# Fitting a minibinder to rubrerythrin

This site on rubrerythrin from Clostridia poses a problem of mixed chemistry: its helices display hydrophobic side chains among charged ones. A binder must cover the oily surface while compensating any polar groups it shields from water.

Target sequence: MNPLEYAIKMELDGVDYYNNQAELNKDNELYNVFKEMAKDEMTHAEILKNKMDEFTFELKDDRNLEKAKMSMLH

Starting 94-residue minibinder: MSEFERKMREFIDEYLAKIEEAEDEFEVIFWMADFIREAKRRARELIFIDLRYAEILRDLLRRLFNAFGRAKSKEELLEAIEEIKEEIMEEIRR

The two are predicted to dock like this:
Amino acid sequence: MNPLEYAIKMELDGVDYYNNQAELNKDNELYNVFKEMAKDEMTHAEILKNKMDEFTFELKDDRNLEKAKMSMLH
Amino acid sequence: MSEFERKMREFIDEYLAKIEEAEDEFEVIFWMADFIREAKRRARELIFIDLRYAEILRDLLRRLFNAFGRAKSKEELLEAIEEIKEEIMEEIRR
């Protein structure tokens, strides 16, 4: 899995995190802060998805495959 | 210079150095993703400490994502991050 795929997954996990925090804070001023942070995470995921479409990383390239394997192990 | 300003400058400078040292596109993307991850971690902590500082991290993240989405090269990305650094420093001093 390349770094962009990991980053997108983390953005989507972030949406869940911030929505949960919003519920825990729905009766104070942090509710809106957490809802806005959740929206930010969704926008960030879209930007990363568009970047990944532009990125021509292919697993057939032995150099990139070796670096991807090392990144996945550590 | 305030403590927050010093910490933010050091933070951005550390990732500028990592990206500049990157040998290929994979490493550029790796360090950029790590920069974003760490910025988000700091933003999460700051929400409970100081909302003004949390907003500055949100603005940093917005600018970083826009720069990353538009950049066609390591050099373009580095130039954009240098500009973002100075814009963020100005925002802190405001």
């Amino acid at each position: 899995m390349n770094p962009l795929e990991y980053a997108i997954k983390m953005e989507l996990d972030g949406v869940d995190y911030y929505n949960n925090q919003a519920e825990l804070n729905k009766d104070n001023e942090l509710y809106n802060v957490f809802k806005e942070m959740a929206k930010d995470e969704m926008t960030h995921a879209e930007i990363l998805k568009n970047k990944m479409d532009e990125f021509t990383f292919e697993l057939k390239d032995d150099r990139n495959l070796e670096k991807a394997k090392m990144s996945m192990l550590h | 210079m305030s403590e927050f300003e010093r910490k933010m400058r050091e933070f951005i400078d550390e990732y500028l150095a990592k990206i500049e040292e990157a040998e290929d596109e994979f490493e550029v993307i790796f360090w950029m993703a790590d920069f974003i991850r760490e910025a988000k971690r700091r933003a999460r902590e700051l929400i409970f400490i100081d909302l003004r500082y949390a907003e500055i991290l949100r603005d940093l993240l917005r600018r970083l994502f826009n720069a990353f989405g538009r950049a066609k090269s390591k050099e373009e990305l580095l130039e954009a991050i240098e500009e973002i650094k100075e814009e963020i420093m100005e925002e802190i001093r405001r």

All structures and changes in binding here come from computation, not measurement. Each variant is built on the best design so far, called the baseline.

## 1. Asp24 to Glu, Glu25 to Val, Ile47 to Trp

In the binder's helix 2, Glu25 rests on target Phe55, and Ile47 on target Val33, Phe34 and Met37. Loop residue Asp24 has no stable partner. In silico, the variant's affinity declines relative to the baseline.

The contacts of the swapped positions survive and Trp47 adds target Tyr18, but binder Phe26 leaves target Pro3. The bulky indole may disturb the fit.

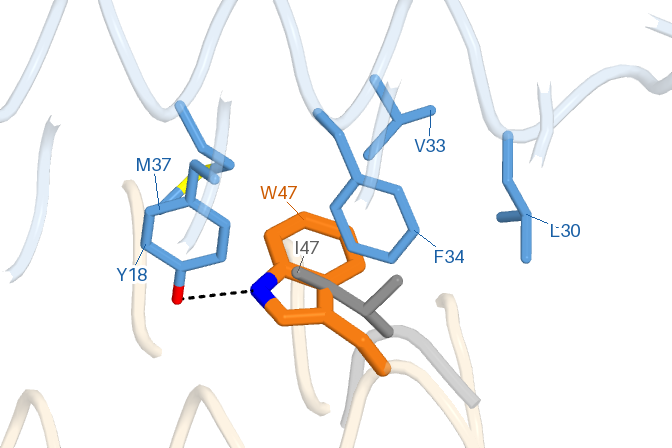
Ile47 to Trp, with the old side chain gray, the new one orange, and target residues including Tyr18, Phe34 and Met37 blue. Only one of the repeated predictions is pictured each time, with dashes for its possible hydrogen bonds; the text goes by what most predictions agree on, which may be fewer bonds.

## 2. Ala33 to Leu, Ala43 to Lys, Phe65 to Tyr

On helix 2, Ala33 grazes target Pro3 and Ala43 grazes target Met37. On helix 3, Phe65 lies against target His44, Ile47 and Leu48. With these swaps introduced, predicted affinity rises, and the variant becomes the baseline.

Leu33 covers target Pro3, Leu4, Ala7 and Met72, while Lys43 leans on target Met37. Tyr65 keeps the ring's contacts and hydrogen-bonds to target Glu11. Both better hydrophobic filling and the new hydroxyl plausibly contribute.

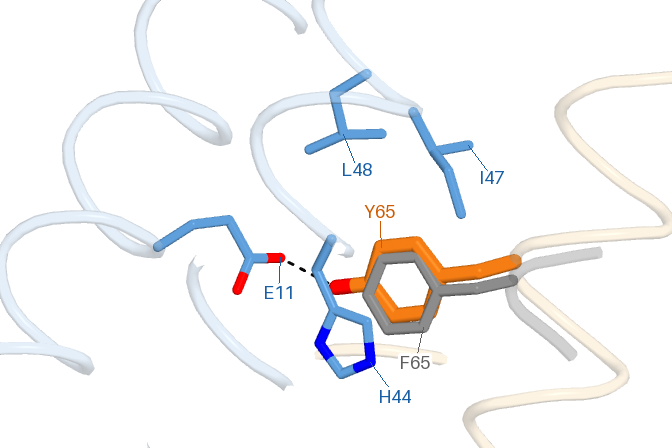
Phe65 to Tyr beside target Glu11, His44, Ile47 and Leu48.

## 3. Leu33 to Trp, Phe48 to Tyr, Arg58 to Tyr

Leu33 occupies the patch around target Ala7, Phe48 meets target Leu30 and Phe34, and Arg58 forms salt bridges with target Glu36 and Asp40. These swaps are likely to be highly detrimental to binding.

No reliable bound arrangement emerges, so contacts cannot explain the loss. One possibility is that tryptophan is too large for position 33.

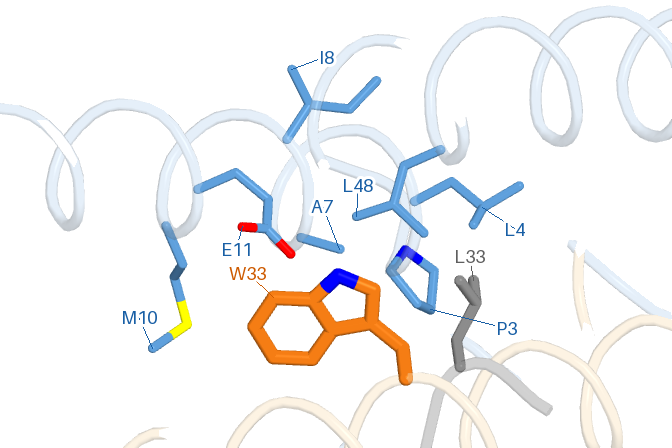
Leu33 to Trp near target Pro3, Leu4, Ala7 and Leu48.

## 4. Lys40 to Leu, Arg44 to Val

From helix 2, Lys40 forms salt bridges with target Glu11 and Glu41 and a hydrogen bond with His44. Arg44 lies along target Tyr17 and Tyr18. Computed affinity declines sharply.

Val44 still meets both tyrosines, but Leu40 only brushes the glutamates. Depriving two carboxylates of their positive partner is probably the larger cost.

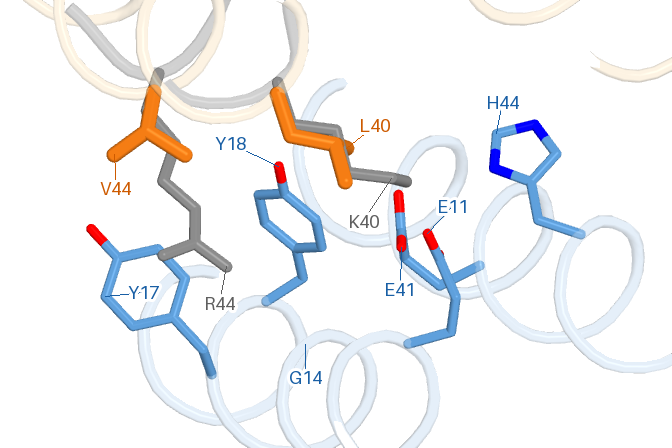
Lys40 to Leu and Arg44 to Val facing target Glu11, Tyr17, Tyr18 and Glu41.

## 5. Arg44 to His, Ile47 to Gly, Tyr65 to Phe

Arg44 contacts the target's tyrosine pair, Ile47 covers target Phe34 and Met37, and Tyr65 bonds to target Glu11. With these swaps, modelled affinity falls steeply.

His44 scarcely reaches the tyrosines, Gly47 holds nothing, and Phe65 lacks the hydrogen bond. The binder also shifts and sheds other contacts, so several losses probably add together.

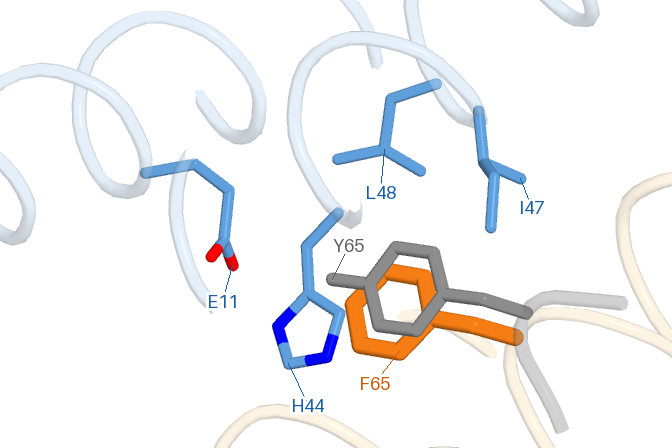
Tyr65 to Phe beside target Glu11, His44, Ile47 and Leu48.

## 6. Glu25 to Phe, Phe26 to Trp

Early in helix 2, Glu25 skims target Phe55, while Phe26 touches target Pro3, Phe57, Leu59, Asn64 and Ala68. The pair is predicted to be neutral for binding, and the baseline stays.

Both new rings meet target Phe55, and Trp26 retains Leu59 and Ala68. The extra aromatic surface seems merely to trade contacts.

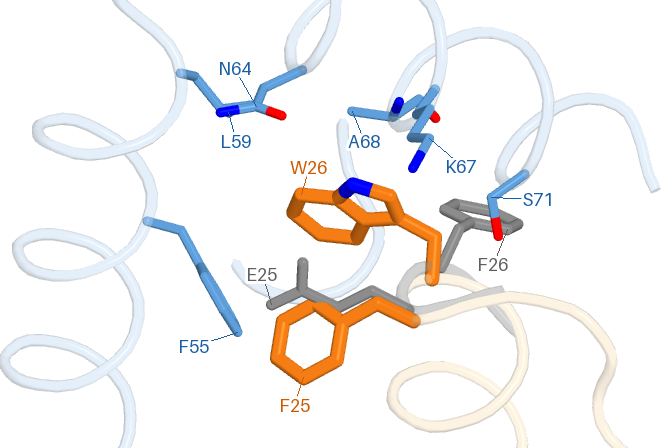
Glu25 to Phe and Phe26 to Trp near target Phe55, Leu59 and Ala68, with the old binder overlaid on the new pose.

## 7. Ile36 to Phe, Glu55 to Leu

Neither Ile36 in helix 2 nor Glu55 in helix 3 consistently touches the target. In silico, the variant's affinity improves, and both swaps are carried forward.

Phe36 just reaches target Leu48, and Leu55 just reaches target Met37. Meanwhile, binder Leu33 gains packing against target Leu48, and Lys40 against target His44. The benefit may be indirect, with neighboring side chains settling more snugly.

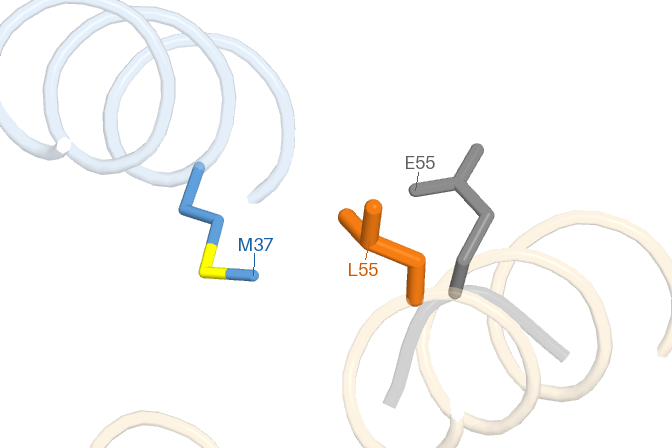
Glu55 to Leu near target Met37.

## 8. Leu33 to Tyr, Tyr65 to Ile

Leu33 now covers target Pro3, Leu4, Ala7 and Leu48, while Tyr65 spans target Glu11, His44, Ile47 and Leu48. With both replaced, predicted affinity falls sharply.

Tyr33 lies against target Tyr6, Ala7 and Met10, and Ile65 loses target Glu11 and Leu48. Binder Lys40 also releases target His44. The middle of the interface appears to loosen.

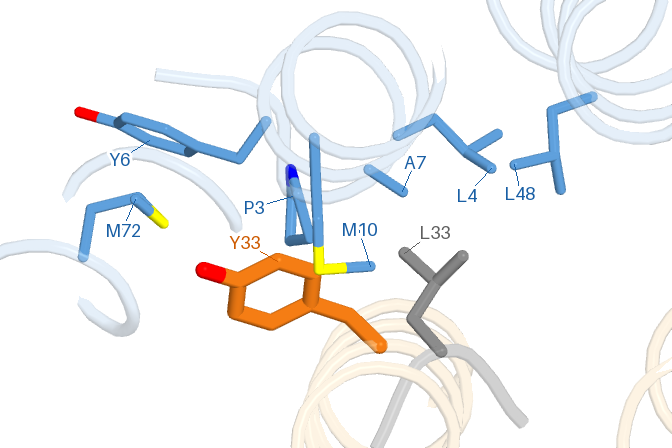
Leu33 to Tyr among target Pro3, Tyr6, Ala7 and Met10.

## 9. Asp24 to Arg, Phe26 to Gln

Asp24 has no lasting contact, whereas Phe26 rests on target Pro3, Phe55 and Ala68. The swaps are likely neutral for binding and are not kept.

Neither new residue engages the target, suggesting that the ring at position 26 contributes little despite its several contacts.

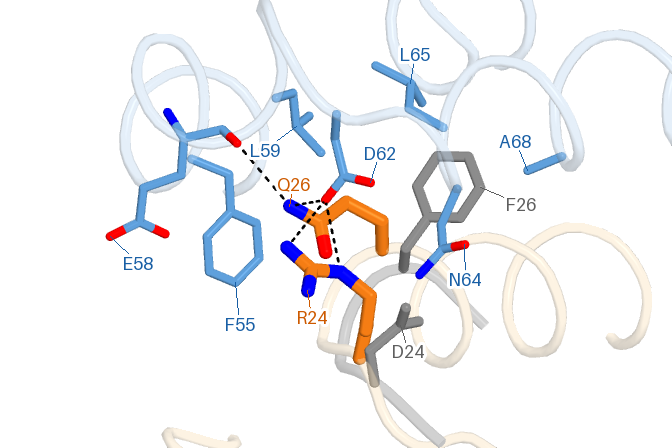
Asp24 to Arg and Phe26 to Gln with target Phe55, Leu59 and Ala68.

## 10. Phe30 to Asp, Asn66 to Gln

Phe30 in helix 2 meets target Ser71 and Met72, and Asn66 in helix 3 grazes target Ile47. Computed affinity is on par with the baseline, which is retained.

Asp30 only brushes target Pro3, and Gln66 behaves like the asparagine. Packing near the target's C-terminus appears dispensable.

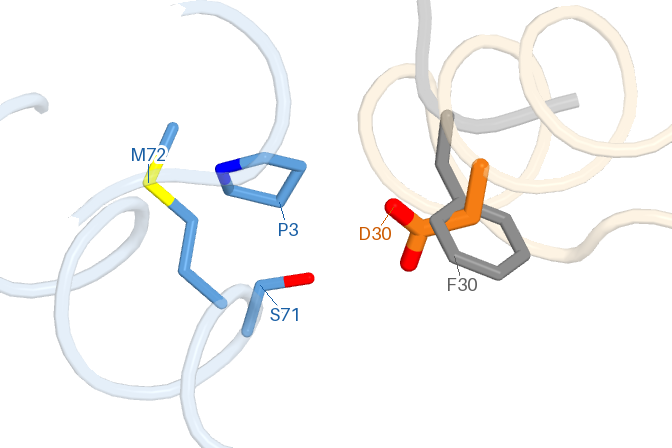
Phe30 to Asp near target Pro3, Ser71 and Met72.

## 11. Phe26 to Asp, Leu33 to Ala

Both original residues touch target Pro3, with Leu33 extending across Leu4, Ala7 and Leu48. With these swaps introduced, predicted affinity falls.

Asp26 hardly reaches target Leu59, and Ala33 only skims target Pro3 and Ala7. Since position 26 tolerated glutamine, the loss of leucine's hydrophobic bulk is the likelier cause.

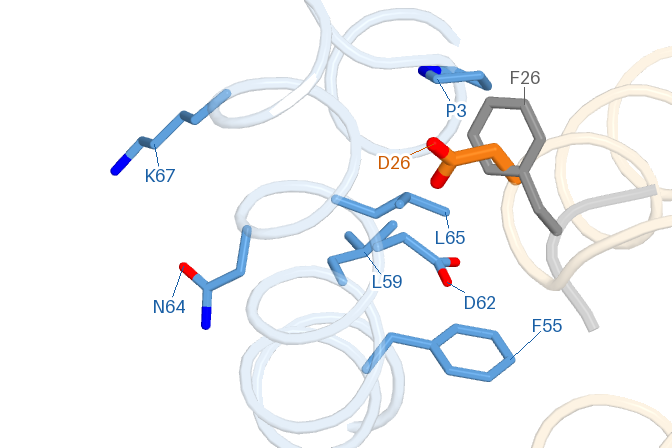
Phe26 to Asp near target Pro3, Phe55 and Leu59.

## 12. Phe26 to Asp, Lys43 to Ala

Phe26 sits against target Pro3, Phe55 and Ala68, and Lys43 against target Met37. The combination is expected to be neutral for binding and is not adopted.

Both positions lose contact, although binder Arg58 picks up target Met37 and Arg44 hydrogen-bonds to target Tyr18. Tolerance of Asp26 here further implicates Ala33 in the previous variant.

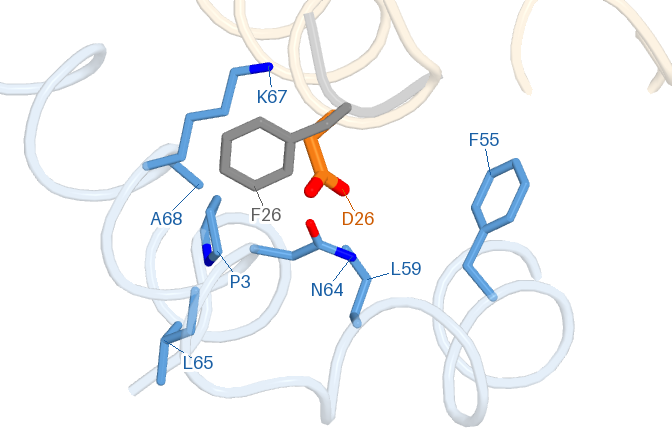
Phe26 to Asp with target Pro3, Phe55 and Ala68.

## 13. Phe26 to Tyr, Ala71 to Asp

Phe26 has the same three partners, and loop residue Ala71 makes a backbone hydrogen bond to target Lys51. In silico, affinity matches the baseline, which stands.

Tyr26 keeps only target Pro3. Asp71 loses the bond and approaches the like charge of target Glu54, a repulsion that water may soften.

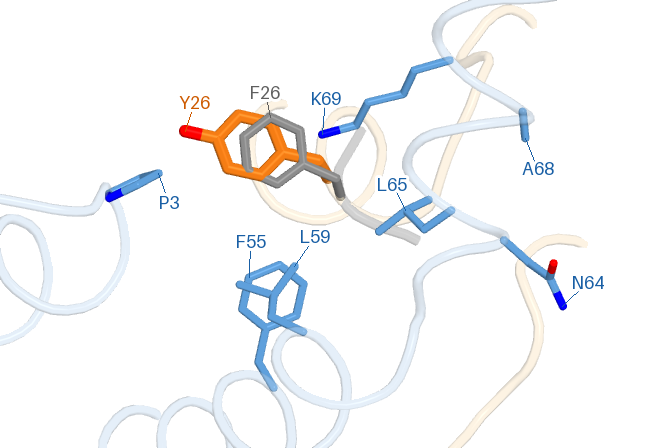
Phe26 to Tyr near target Pro3, Phe55 and Ala68.

## 14. Glu25 to His, Leu33 to Phe

Glu25 lies on target Phe55 near the negative Glu58, and Leu33 fills its hydrophobic patch. With both swaps made, modelled affinity falls.

His25 and Phe33 keep the same packing partners, but binder Ile29 loses target Leu4. A rigid ring at position 33 may crowd its neighbor, so matching contacts need not mean an equal fit.

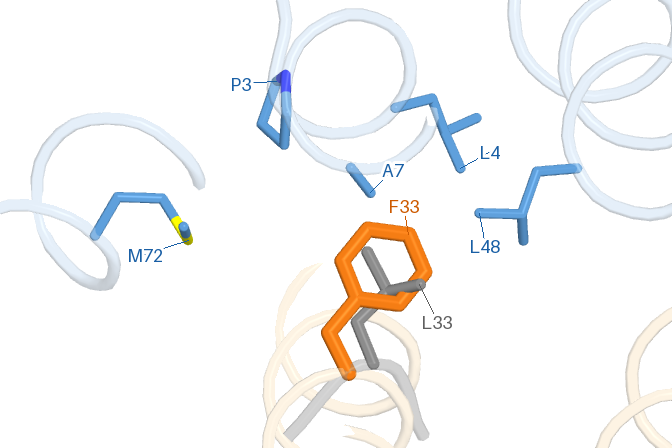
Leu33 to Phe against target Pro3, Leu4, Ala7 and Leu48.

## 15. Phe26 to Leu, Phe30 to Ala, Phe68 to Arg

Phe26 and Phe30 reach the target's C-terminal region. Phe68, in helix 3, lies against target Leu48 and Lys51, making a backbone hydrogen bond to the latter. The swaps are predicted to be severely detrimental to binding.

Leu26 finds target Lys60, Ala30 loses contact, and Arg68 puts positive charge beside target Lys51. Given the earlier tolerance at positions 26 and 30, exchanging packing for repulsion at 68 probably dominates.

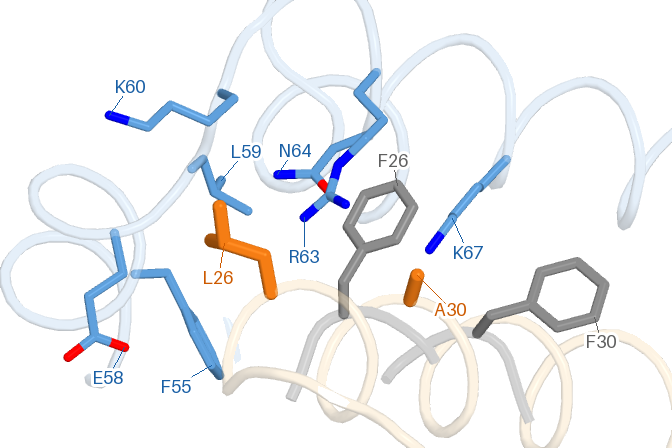
Phe26 to Leu and Phe30 to Ala with target Phe55, Leu59 and Lys60.

## 16. Phe26 to Tyr, Lys40 to Asn, Tyr65 to Ile

Phe26 touches target Pro3, Phe55 and Ala68, while Lys40 and Tyr65 converge on target Glu11 and His44. Computed affinity drops far below the baseline.

Tyr26 retains target Ala68. Asn40 hydrogen-bonds to target Tyr18 but forms no salt bridges, and Ile65 cannot bond to target Glu11. New hydrogen bonds elsewhere apparently cannot replace this network.

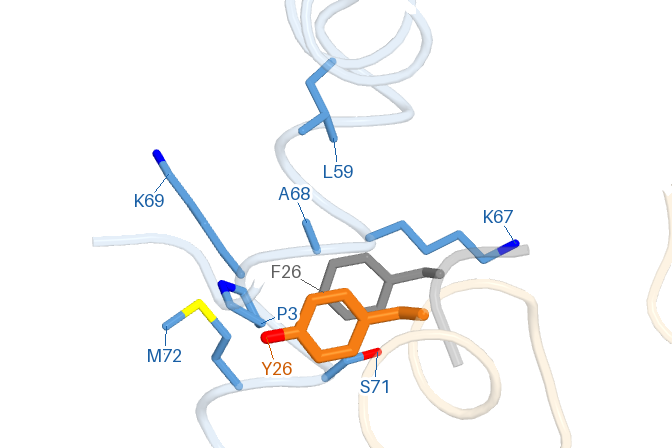
Phe26 to Tyr near target Pro3, Leu59 and Ala68.

## 17. Phe26 to Trp, Arg58 to Lys

Phe26 again starts on target Pro3, Phe55 and Ala68, and Arg58 in helix 3 pairs with target Glu36 and Asp40. With these swaps, predicted affinity holds steady, leaving the baseline unchanged.

Trp26 keeps target Pro3 and Phe55. Lys58 preserves the salt bridge to target Asp40 and lies along Glu36 and Met37, so either cation seems adequate.

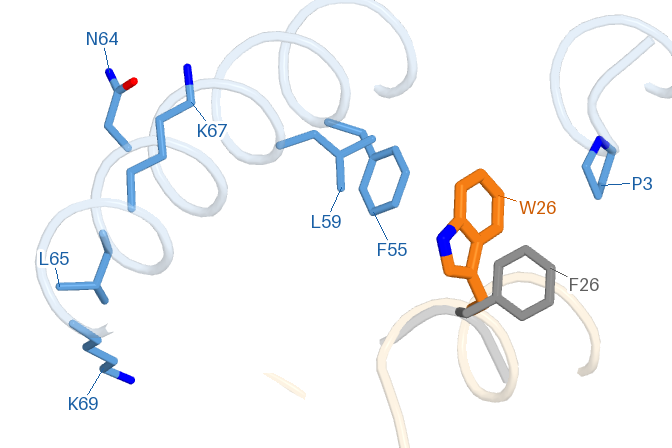
Phe26 to Trp beside target Pro3, Phe55 and Leu59.

## 18. Leu33 to Gly, Ile47 to Gly, Arg52 to His

Leu33 covers the patch around target Ala7, Ile47 covers target Phe34 and Met37, and Arg52 has no regular partner. These swaps are likely to be strongly detrimental to binding.

None of the replacements holds a contact, and binder Phe48 loses target Leu30 and Phe34. The glycines probably cost hydrophobic burial and may also destabilize helix 2.

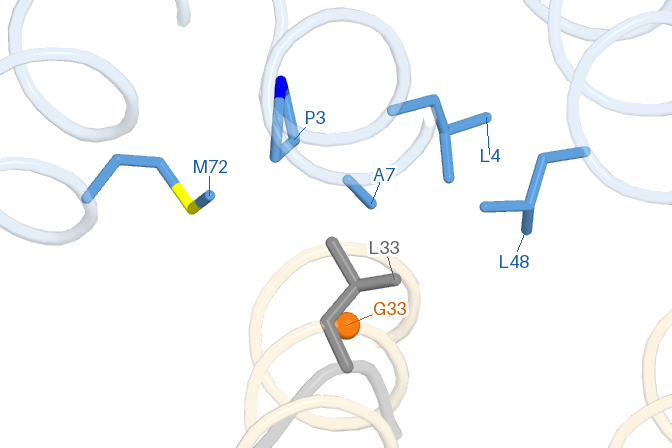
Leu33 to Gly facing target Pro3, Leu4, Ala7 and Leu48.

## What the target wants from a binder

The best design is variant 7, which carries Leu33, Phe36, Lys43, Leu55 and Tyr65. It is predicted to bind far better than the starting design, through a confidently modelled interface.

Final sequence: MSEFERKMREFIDEYLAKIEEAEDEFEVIFWMLDFFREAKRRKRELIFIDLRYALILRDLLRRLYNAFGRAKSKEELLEAIEEIKEEIMEEIRR

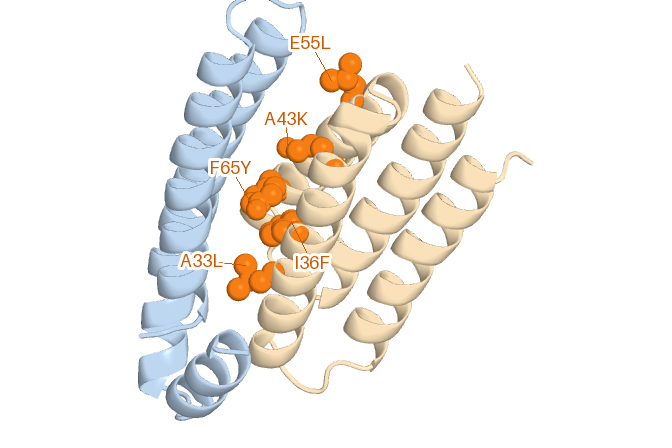
The final complex, with the target pale blue, the binder pale orange and side chains that differ from the start as orange spheres.

The predictions favor a polar center flanked by hydrophobic packing, although grouped swaps make each residue's role an inference. At the center, they favor a cation at binder position 40 for target Glu11 and Glu41, and a tyrosine at 65 that both packs and donates a hydrogen bond. Around it, they favor medium aliphatic side chains at binder positions 33 and 47, phenylalanine at 68, and the hydrophobic pair Phe36 and Leu55. Binder Arg44, Phe48 and a cation at 58 extend the interface, while positions 26, 30 and 43 appear permissive.

The predictions disfavor aromatic or very small residues at binder positions 33 and 47, neutral residues at 40, loss of the tyrosine at 65, and positive charge at 68, beside target Lys51.